# Side-chain swaps in a minibinder for sporulation initiation phosphotransferase F

The target was sporulation initiation phosphotransferase F from Planctomycetota.

Target sequence: MVLEYPCLLITDDDRDLRETLQEVFQPLGFRTILAANGAEAVEIVRREPVHLALLDLHMPKLSGLEAIRRVKELQSRLPCILMSAALDEDIKEEAKRAQVFSVHAKPISFRDITSVVNDAMWQTYQWS

Starting minibinder: DFDEFLEEFIEEMRRRLPPELHEKLDEFEEWQRRLHELIRRQGLDDEENMEFMEDQFEIFMRRR

Structure prediction before any mutation:
């Protein structure tokens, strides 16, 4: 079966970045849903079929790692990509334990984030 | 200047591509202008946007 318009959940408390990433990915074949924090991301995954989630680590209320743990309780196979302005070995270990698809330091170029998203979609769904 | 870069790229592609792809090429141009406006408002690097544009061209043209 061909997945025609996969749903990409973009979670970041920076509105300009959320909107920019939406504009990056929608013309590339994604339906995008924006969340301003981890709690919103969890509620979106509860209500909608999400195929890939991008999450910033540092968000108010619920961190990106805590949000990923909760969304994986809802959809254990949901690939989650974590972005962090401050990436260290403790964060990498926590991400590995949470079965994050990959972890990336911010700032991340559009070329790199697009490549990462395409890799996750290919490996998970064979979508290209 | 991104605007000049995009205009030159689109003119070249219009000369090389068959006419049935020209509407899709126009869509690509509109997308890149919208994205550039968002990037410019945020103070991001124009060079990165130009490289991204070139990388995504074949992918975009292949999609329906």
């Amino acid at each position: 079966m061909v997945l025609e318009y996969p749903c990409l959940l973009i979670t970041d408390d920076d509105r300009d970045l959320r909107e920019t990433l939406q504009e990056v990915f929608q013309p590339l074949g994604f339906r995008t849903i924006l969340a301003a924090n981890g709690a919103e991301a969890v509620e979106i995954v509860r209500r909608e079929p999400v195929h890939l989630a991008l999450l910033d680590l540092h968000m108010p209320k619920l961190s990106g790692l805590e949000a990923i743990r909760r969304v994986k309780e809802l959809q254990s196979r949901l690939p989650c990509i974590l972005m962090s302005a401050a990436l260290d070995e403790d964060i990498k270990e926590e991400a590995k334990r949470a079965q994050v698809f990959s972890v990336h330091a911010k700032p991340i170029s559009f070329r790199d984030i697009t490549s990462v998203v395409n890799d996750a979609m290919w490996q998970t769904y064979q979508w290209s | 200047d991104f605007d000049e870069f995009l205009e030159e790229f689109i003119e070249e592609m219009r000369r090389r591509l068959p006419p049935e792809l020209h509407e899709k090429l126009d869509e690509f141009e509109e997308w890149q202008r919208r994205l550039h406006e968002l990037i410019r408002r945020q103070g991001l690097d124009d060079e990165e946007n130009m490289e991204f544009m070139e990388d995504q061209f074949e992918i975009f043209m292949r999609r329906r």

Every structure and outcome here came from computational prediction, and none was measured.

## Step 1: Asparagine in place of Arg63

Arg63, in the binder's tail, hydrogen-bonded to the backbone of the target's Leu28 and Ser128 and rested against Trp127. With asparagine there, predicted affinity decreased. Asn63 only grazed target residues Pro27, Leu28 and Gly29, probably because it lacked arginine's reach.

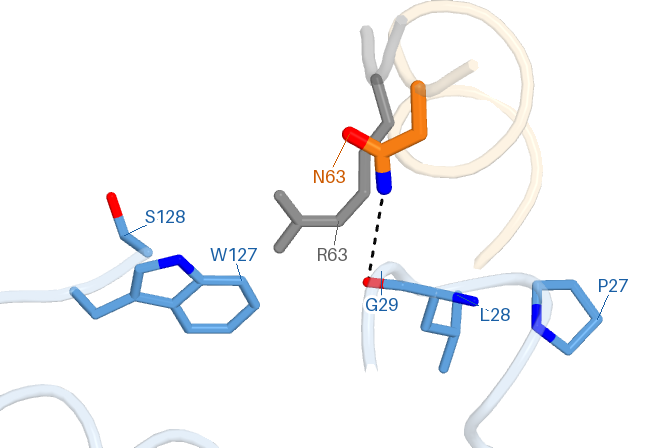
Asparagine (orange) in place of Arg63 (gray), with target residues including Leu28, Trp127 and Ser128 in blue. Here and below, any dashes link polar atoms that lie close in one sampled model; the text counts only contacts that most of the models share.

## Step 2: Methionine in place of Arg63

This swap put a long, uncharged side chain where arginine had met the target's Leu28, Trp127 and Ser128. It underperformed the starting design in silico. Met63 could not be placed reliably, but its inability to donate side-chain hydrogen bonds was a plausible cause.

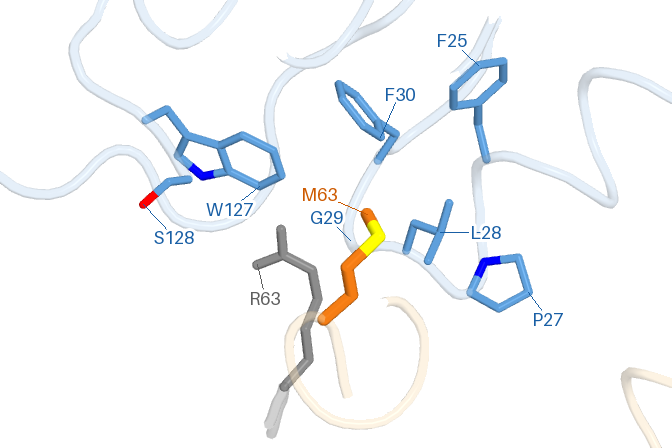
Methionine in place of Arg63, overlaid on the earlier pose near the target's Leu28, Trp127 and Ser128.

## Step 3: Serine in place of Leu35

Leu35, on the binder's second helix, lay against the target's Glu23 and Val24. Shrinking it to serine left predicted affinity about the same, and the starting design remained the current lead.

Ser35 touched the target's Phe110 in a shifted pose. The binder's Trp31 moved its hydrogen bond from the backbone of Glu23 to that of Val24 and also reached Phe110, while binder Asp55 lost its salt bridge to target Arg111. These gains and losses may have cancelled out.

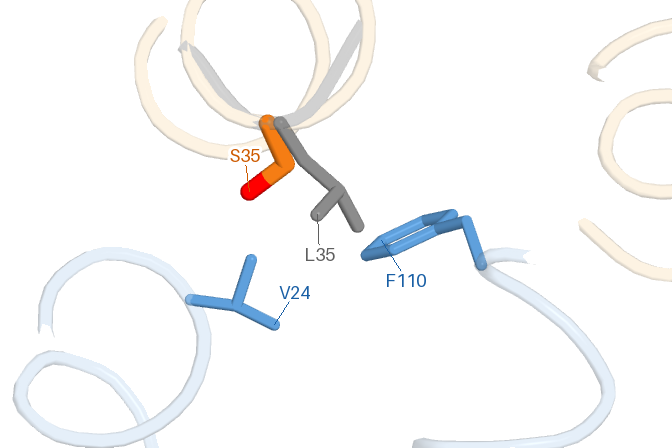
Serine in place of Leu35 beside the target's Val24 and Phe110, with the old binder overlaid on the new pose.

## Step 4: Tyrosine in place of Leu38

A turn along the same helix, Leu38 sat against the target's Thr20 and Glu23. Tyrosine was expected to reduce affinity. No dependable pose emerged, though the ring may have been too bulky for the space between the helices.

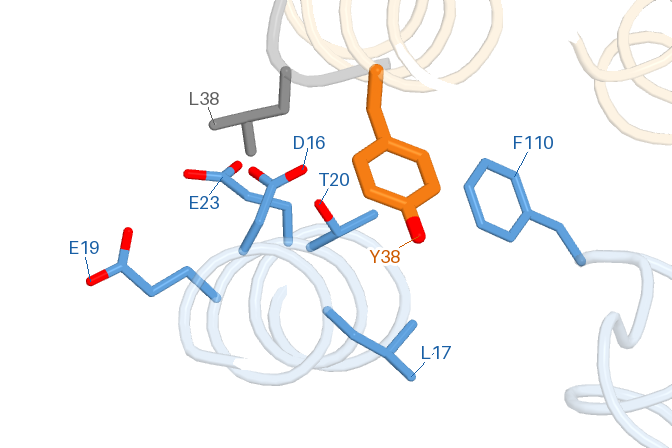
Tyrosine in place of Leu38, near the target's Thr20, Glu23 and Phe110.

## Step 5: Lysine in place of Leu35

Lysine brought a positive charge to the spot where leucine touched the target's Glu23 and Val24. Predicted affinity fell, and the geometry was uncertain. Burying a charge beside Val24 probably cost more than any attraction to Glu23 could repay.

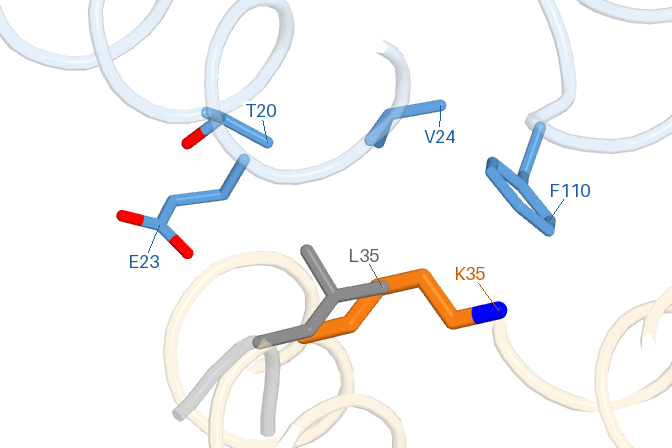
Lysine in place of Leu35, with the target's Glu23, Val24 and Phe110.

## Step 6: Glutamine in place of Phe60

Phe60, on the binder's third helix, leaned on the target's Pro27. The glutamine variant underperformed the current lead in silico and gave no trustworthy pose. Aromatic rings stack well on proline, and a flexible amide was likely a poor substitute.

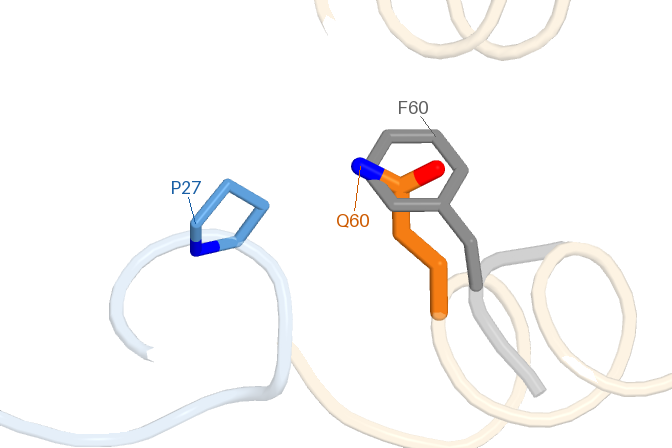
Glutamine in place of Phe60, next to the target's Pro27.

## Step 7: Histidine in place of Phe52

Phe52, also on the third helix, covered the target's Val24 and Phe110. Histidine made little difference to predicted affinity and was not kept.

His52 instead lay against the target's Arg111 and hydrogen-bonded to it. Elsewhere, binder Gln42 lost its hydrogen bond to target Thr20, and binder Glu48 approached the target's similarly charged Asp112. The new polar contact may have offset these costs and the lost hydrophobic packing.

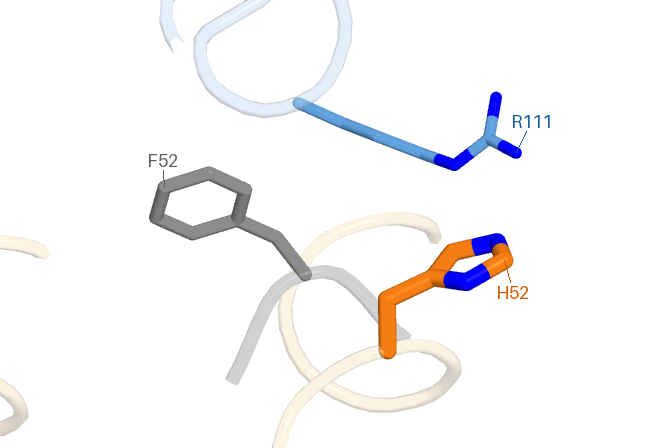
Histidine in place of Phe52 by the target's Arg111, with the old binder overlaid on the new pose.

## Step 8: Leucine in place of Gln56

From the third helix, Gln56 only brushed the target's Leu28 and Thr114. Predicted affinity increased with leucine, and this variant became the current lead.

Leu56 nestled against the target's Leu28 and Phe110. A nonpolar side chain probably suited these greasy neighbours better than an amide, enough to outweigh the loss of the salt bridge between binder Asp55 and target Arg111.

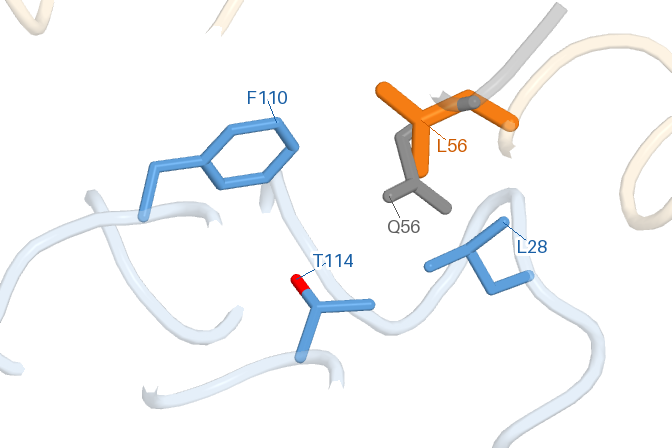
Leucine in place of Gln56, among the target's Leu28, Phe110 and Thr114.

## Step 9: Methionine in place of Trp31

In the current lead, Trp31 on the second helix hydrogen-bonded to the backbone of the target's Glu23 and pressed against Pro27 and Leu28. Methionine caused a large drop in predicted affinity, leaving the pose unresolved. Tryptophan's broad ring and its NH donor may both have mattered, since the swap removed them together.

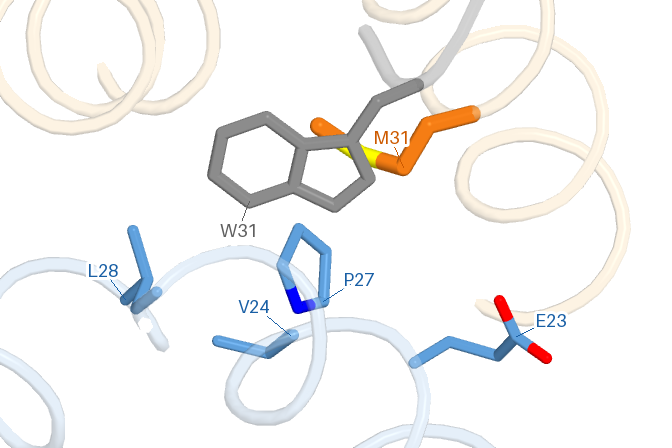
Methionine in place of Trp31, with the target's Glu23, Val24, Pro27 and Leu28.

## Step 10: Lysine in place of Arg63

Arg63 now touched the target's Leu28 and Trp127, hydrogen-bonding to the Leu28 backbone and to Asn118. Lysine, which carries the same charge, underperformed badly in silico. It kept the packing but made neither hydrogen bond, suggesting that arginine's branched guanidinium group offered something charge alone could not.

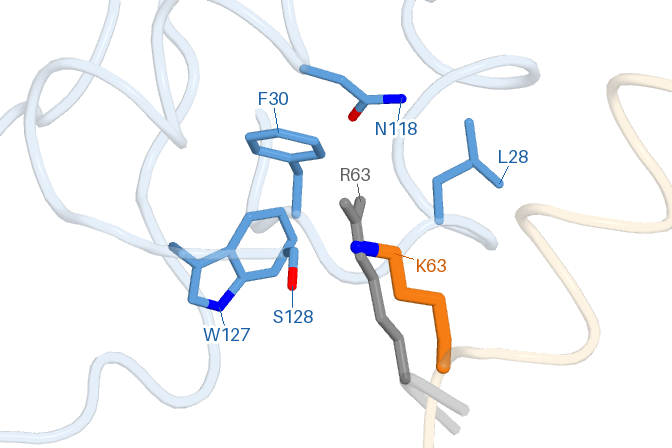
Lysine in place of Arg63, near the target's Leu28, Asn118 and Trp127.

## Step 11: Isoleucine in place of Gln42

Near the end of the second helix, Gln42 lay on the target's Asp16 and hydrogen-bonded to its backbone and to Thr20. Predicted affinity held steady with isoleucine, so the current lead stood. Ile42 rested against Thr20, and that packing perhaps made up for the missing polar bonds.

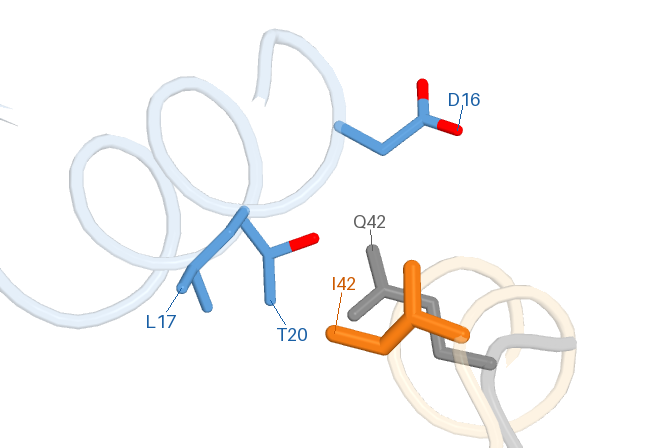
Isoleucine in place of Gln42, beside the target's Asp16, Leu17 and Thr20.

## Step 12: Aspartate in place of Leu35

In the current lead, Leu35 contacted the target's Val24 and Phe110. Aspartate was expected to reduce affinity sharply. Its position could not be pinned down, but a carboxylate would likely have shed water to enter this hydrophobic patch and faced repulsion from the target's Glu23.

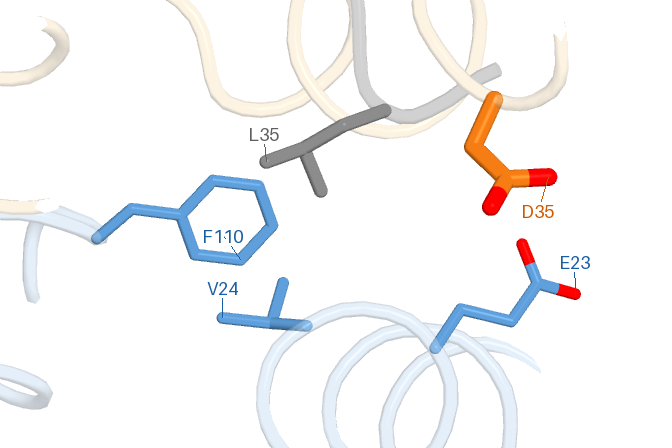
Aspartate in place of Leu35, with the target's Glu23, Val24 and Phe110.

## Step 13: Methionine in place of Gln42

A flexible, nonpolar chain replaced the glutamine that bonded to the target's Asp16 and Thr20. The variant roughly matched the current lead in silico and was set aside. Met42 lay along target residues Leu17 and Thr20, again suggesting an even trade of hydrogen bonds for packing.

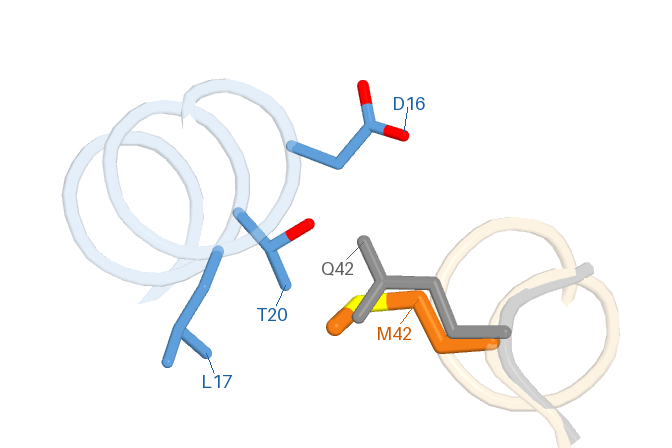
Methionine in place of Gln42, beside the target's Asp16, Leu17 and Thr20.

## Step 14: Glutamine in place of Arg63

Glutamine offered a neutral hydrogen-bond donor where arginine engaged the target's Leu28, Asn118 and Trp127. Predicted affinity decreased steeply. Only the packing against Leu28 survived, so the shorter chain apparently could not span the site.

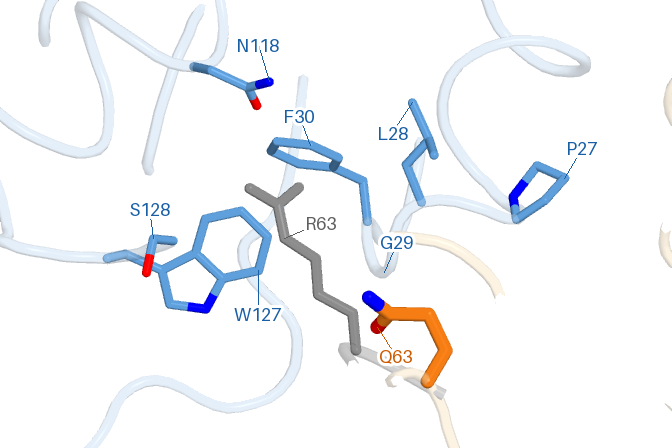
Glutamine in place of Arg63, near the target's Leu28, Asn118 and Trp127.

## Step 15: Leucine in place of Ile39

Ile39, on the second helix, touched the target's Phe110. Its isomer leucine outperformed it in silico and joined Leu56 in the current lead.

Leu39 touched the same ring, so the contacts did not explain the gain. Leucine's stronger preference for helices, or a more comfortable fit, may have contributed.

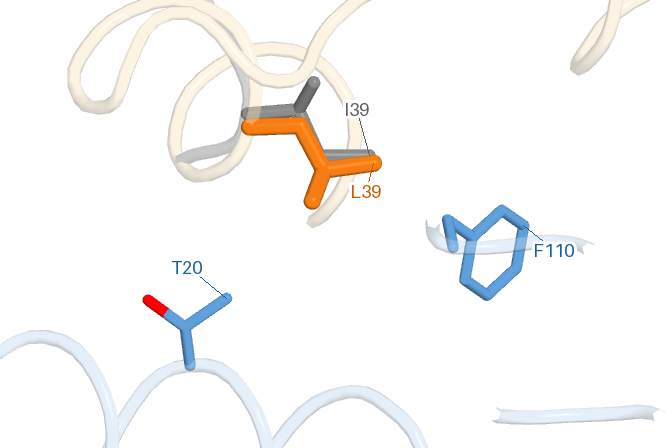
Leucine in place of Ile39, with the target's Thr20 and Phe110.

## Step 16: Leucine in place of Arg63

Arg63 still bonded to the target's Leu28 backbone and Asn118 while resting on Trp127. With leucine, predicted affinity fell far below that of the current lead. Leu63 touched only target residues Leu28 and Gly29, and this nonpolar contact seemed unable to replace arginine's reach and hydrogen bonds.

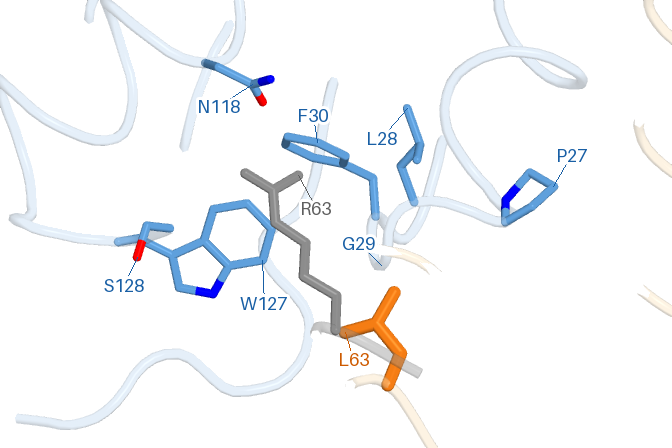
Leucine in place of Arg63, near the target's Leu28, Gly29, Asn118 and Trp127.

## Step 17: Tyrosine in place of Phe60

This swap added a hydroxyl to the ring that leaned on the target's Pro27. It was expected to enhance affinity and was carried forward with Leu39 and Leu56.

Tyr60 stayed on Pro27 and formed no new hydrogen bond to the target, but packing shifted elsewhere. The target's Phe110 gained contact with binder Gln42 and Leu44 while losing Leu35 and Leu56. Gln42 also stopped lying against target Asp16, and binder Phe52 met target Val24. The benefit may have come from this resettling, as the local contacts gave no clear reason.

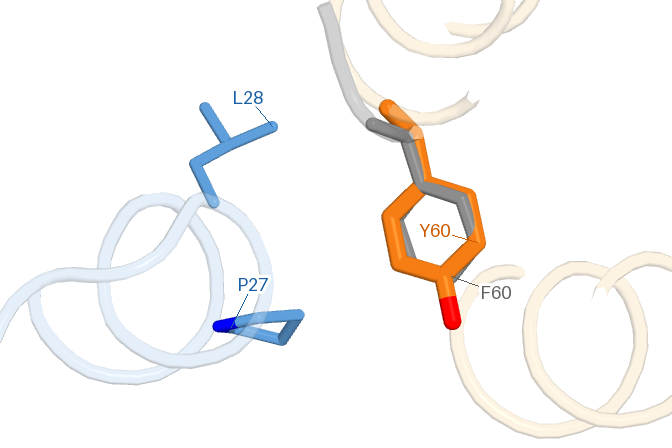
Tyrosine in place of Phe60, beside the target's Pro27 and Leu28.

## Step 18: Methionine in place of Ile59

Ile59, on the third helix, sat against the target's Leu28. Methionine left predicted affinity essentially unchanged and was not adopted. Met59 also reached the target's Thr114, while binder Arg63 gained packing on Leu28 but lost its bond to Asn118, possibly cancelling any benefit.

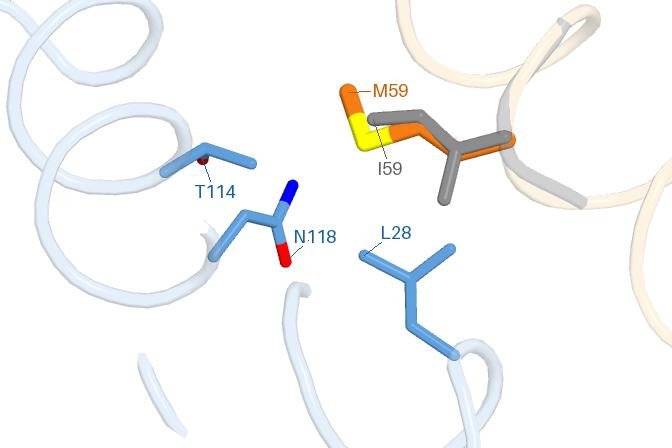
Methionine in place of Ile59, with the target's Leu28, Thr114 and Asn118.

## Step 19: Aspartate in place of Glu51

Glu51, on the third helix, formed a salt bridge with the target's Arg111. The shorter aspartate performed about equally in silico, leaving the current lead as it was. Asp51 scarcely reached Arg111, so that bridge probably contributed little, perhaps because the binder's Asp55 paired with the same arginine.

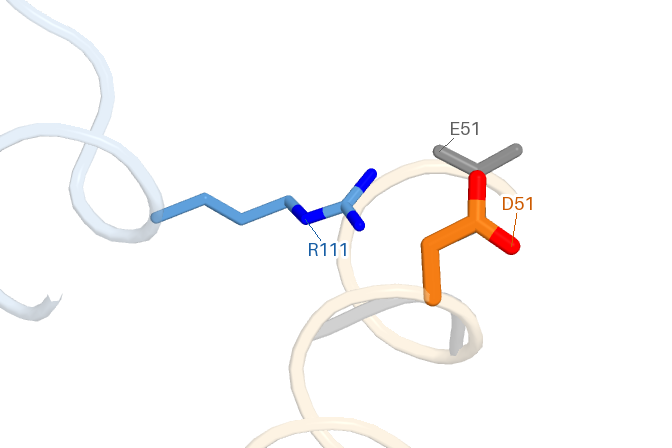
Aspartate in place of Glu51, next to the target's Arg111.

## The design with Leu39, Leu56 and Tyr60

The best design carried leucine in place of Ile39, leucine in place of Gln56 and tyrosine in place of Phe60. It far outperformed the starting design in silico, and its interface was predicted with confidence.

Final sequence: DFDEFLEEFIEEMRRRLPPELHEKLDEFEEWQRRLHELLRRQGLDDEENMEFMEDLFEIYMRRR

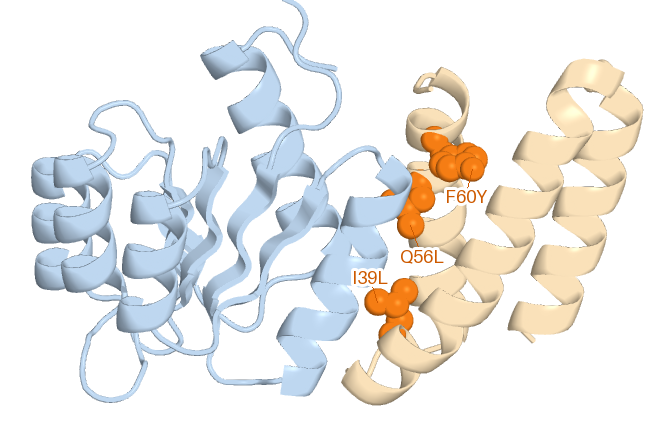
The whole final complex, with the target pale blue, the binder pale orange, and the side chains of Leu39, Leu56 and Tyr60 as orange spheres.

## What this target wants from a binder

The predictions favored tryptophan at binder position 31 and arginine at 63, each combining packing with hydrogen bonding to the target's backbone. Every replacement tried at either position lowered predicted affinity, even lysine at 63. Position 60 called for an aromatic ring against the target's Pro27, preferably tyrosine.

Along the target's Thr20, Val24, Leu28 and Phe110, the predictions favored mostly nonpolar partners, with leucine at binder positions 38, 39 and 56, although Leu56 was no longer a main contact in the final model. Position 35 accepted leucine or serine.

Other binder positions had more freedom: glutamine, isoleucine or methionine at 42, phenylalanine or histidine at 52, isoleucine or methionine at 59, and either acid at 51, near the target's Arg111. Besides losing Trp31 or Arg63, the changes to avoid, by these predictions, were a charge of either sign at 35, a bulky tyrosine at 38 and an amide replacing the ring at 60.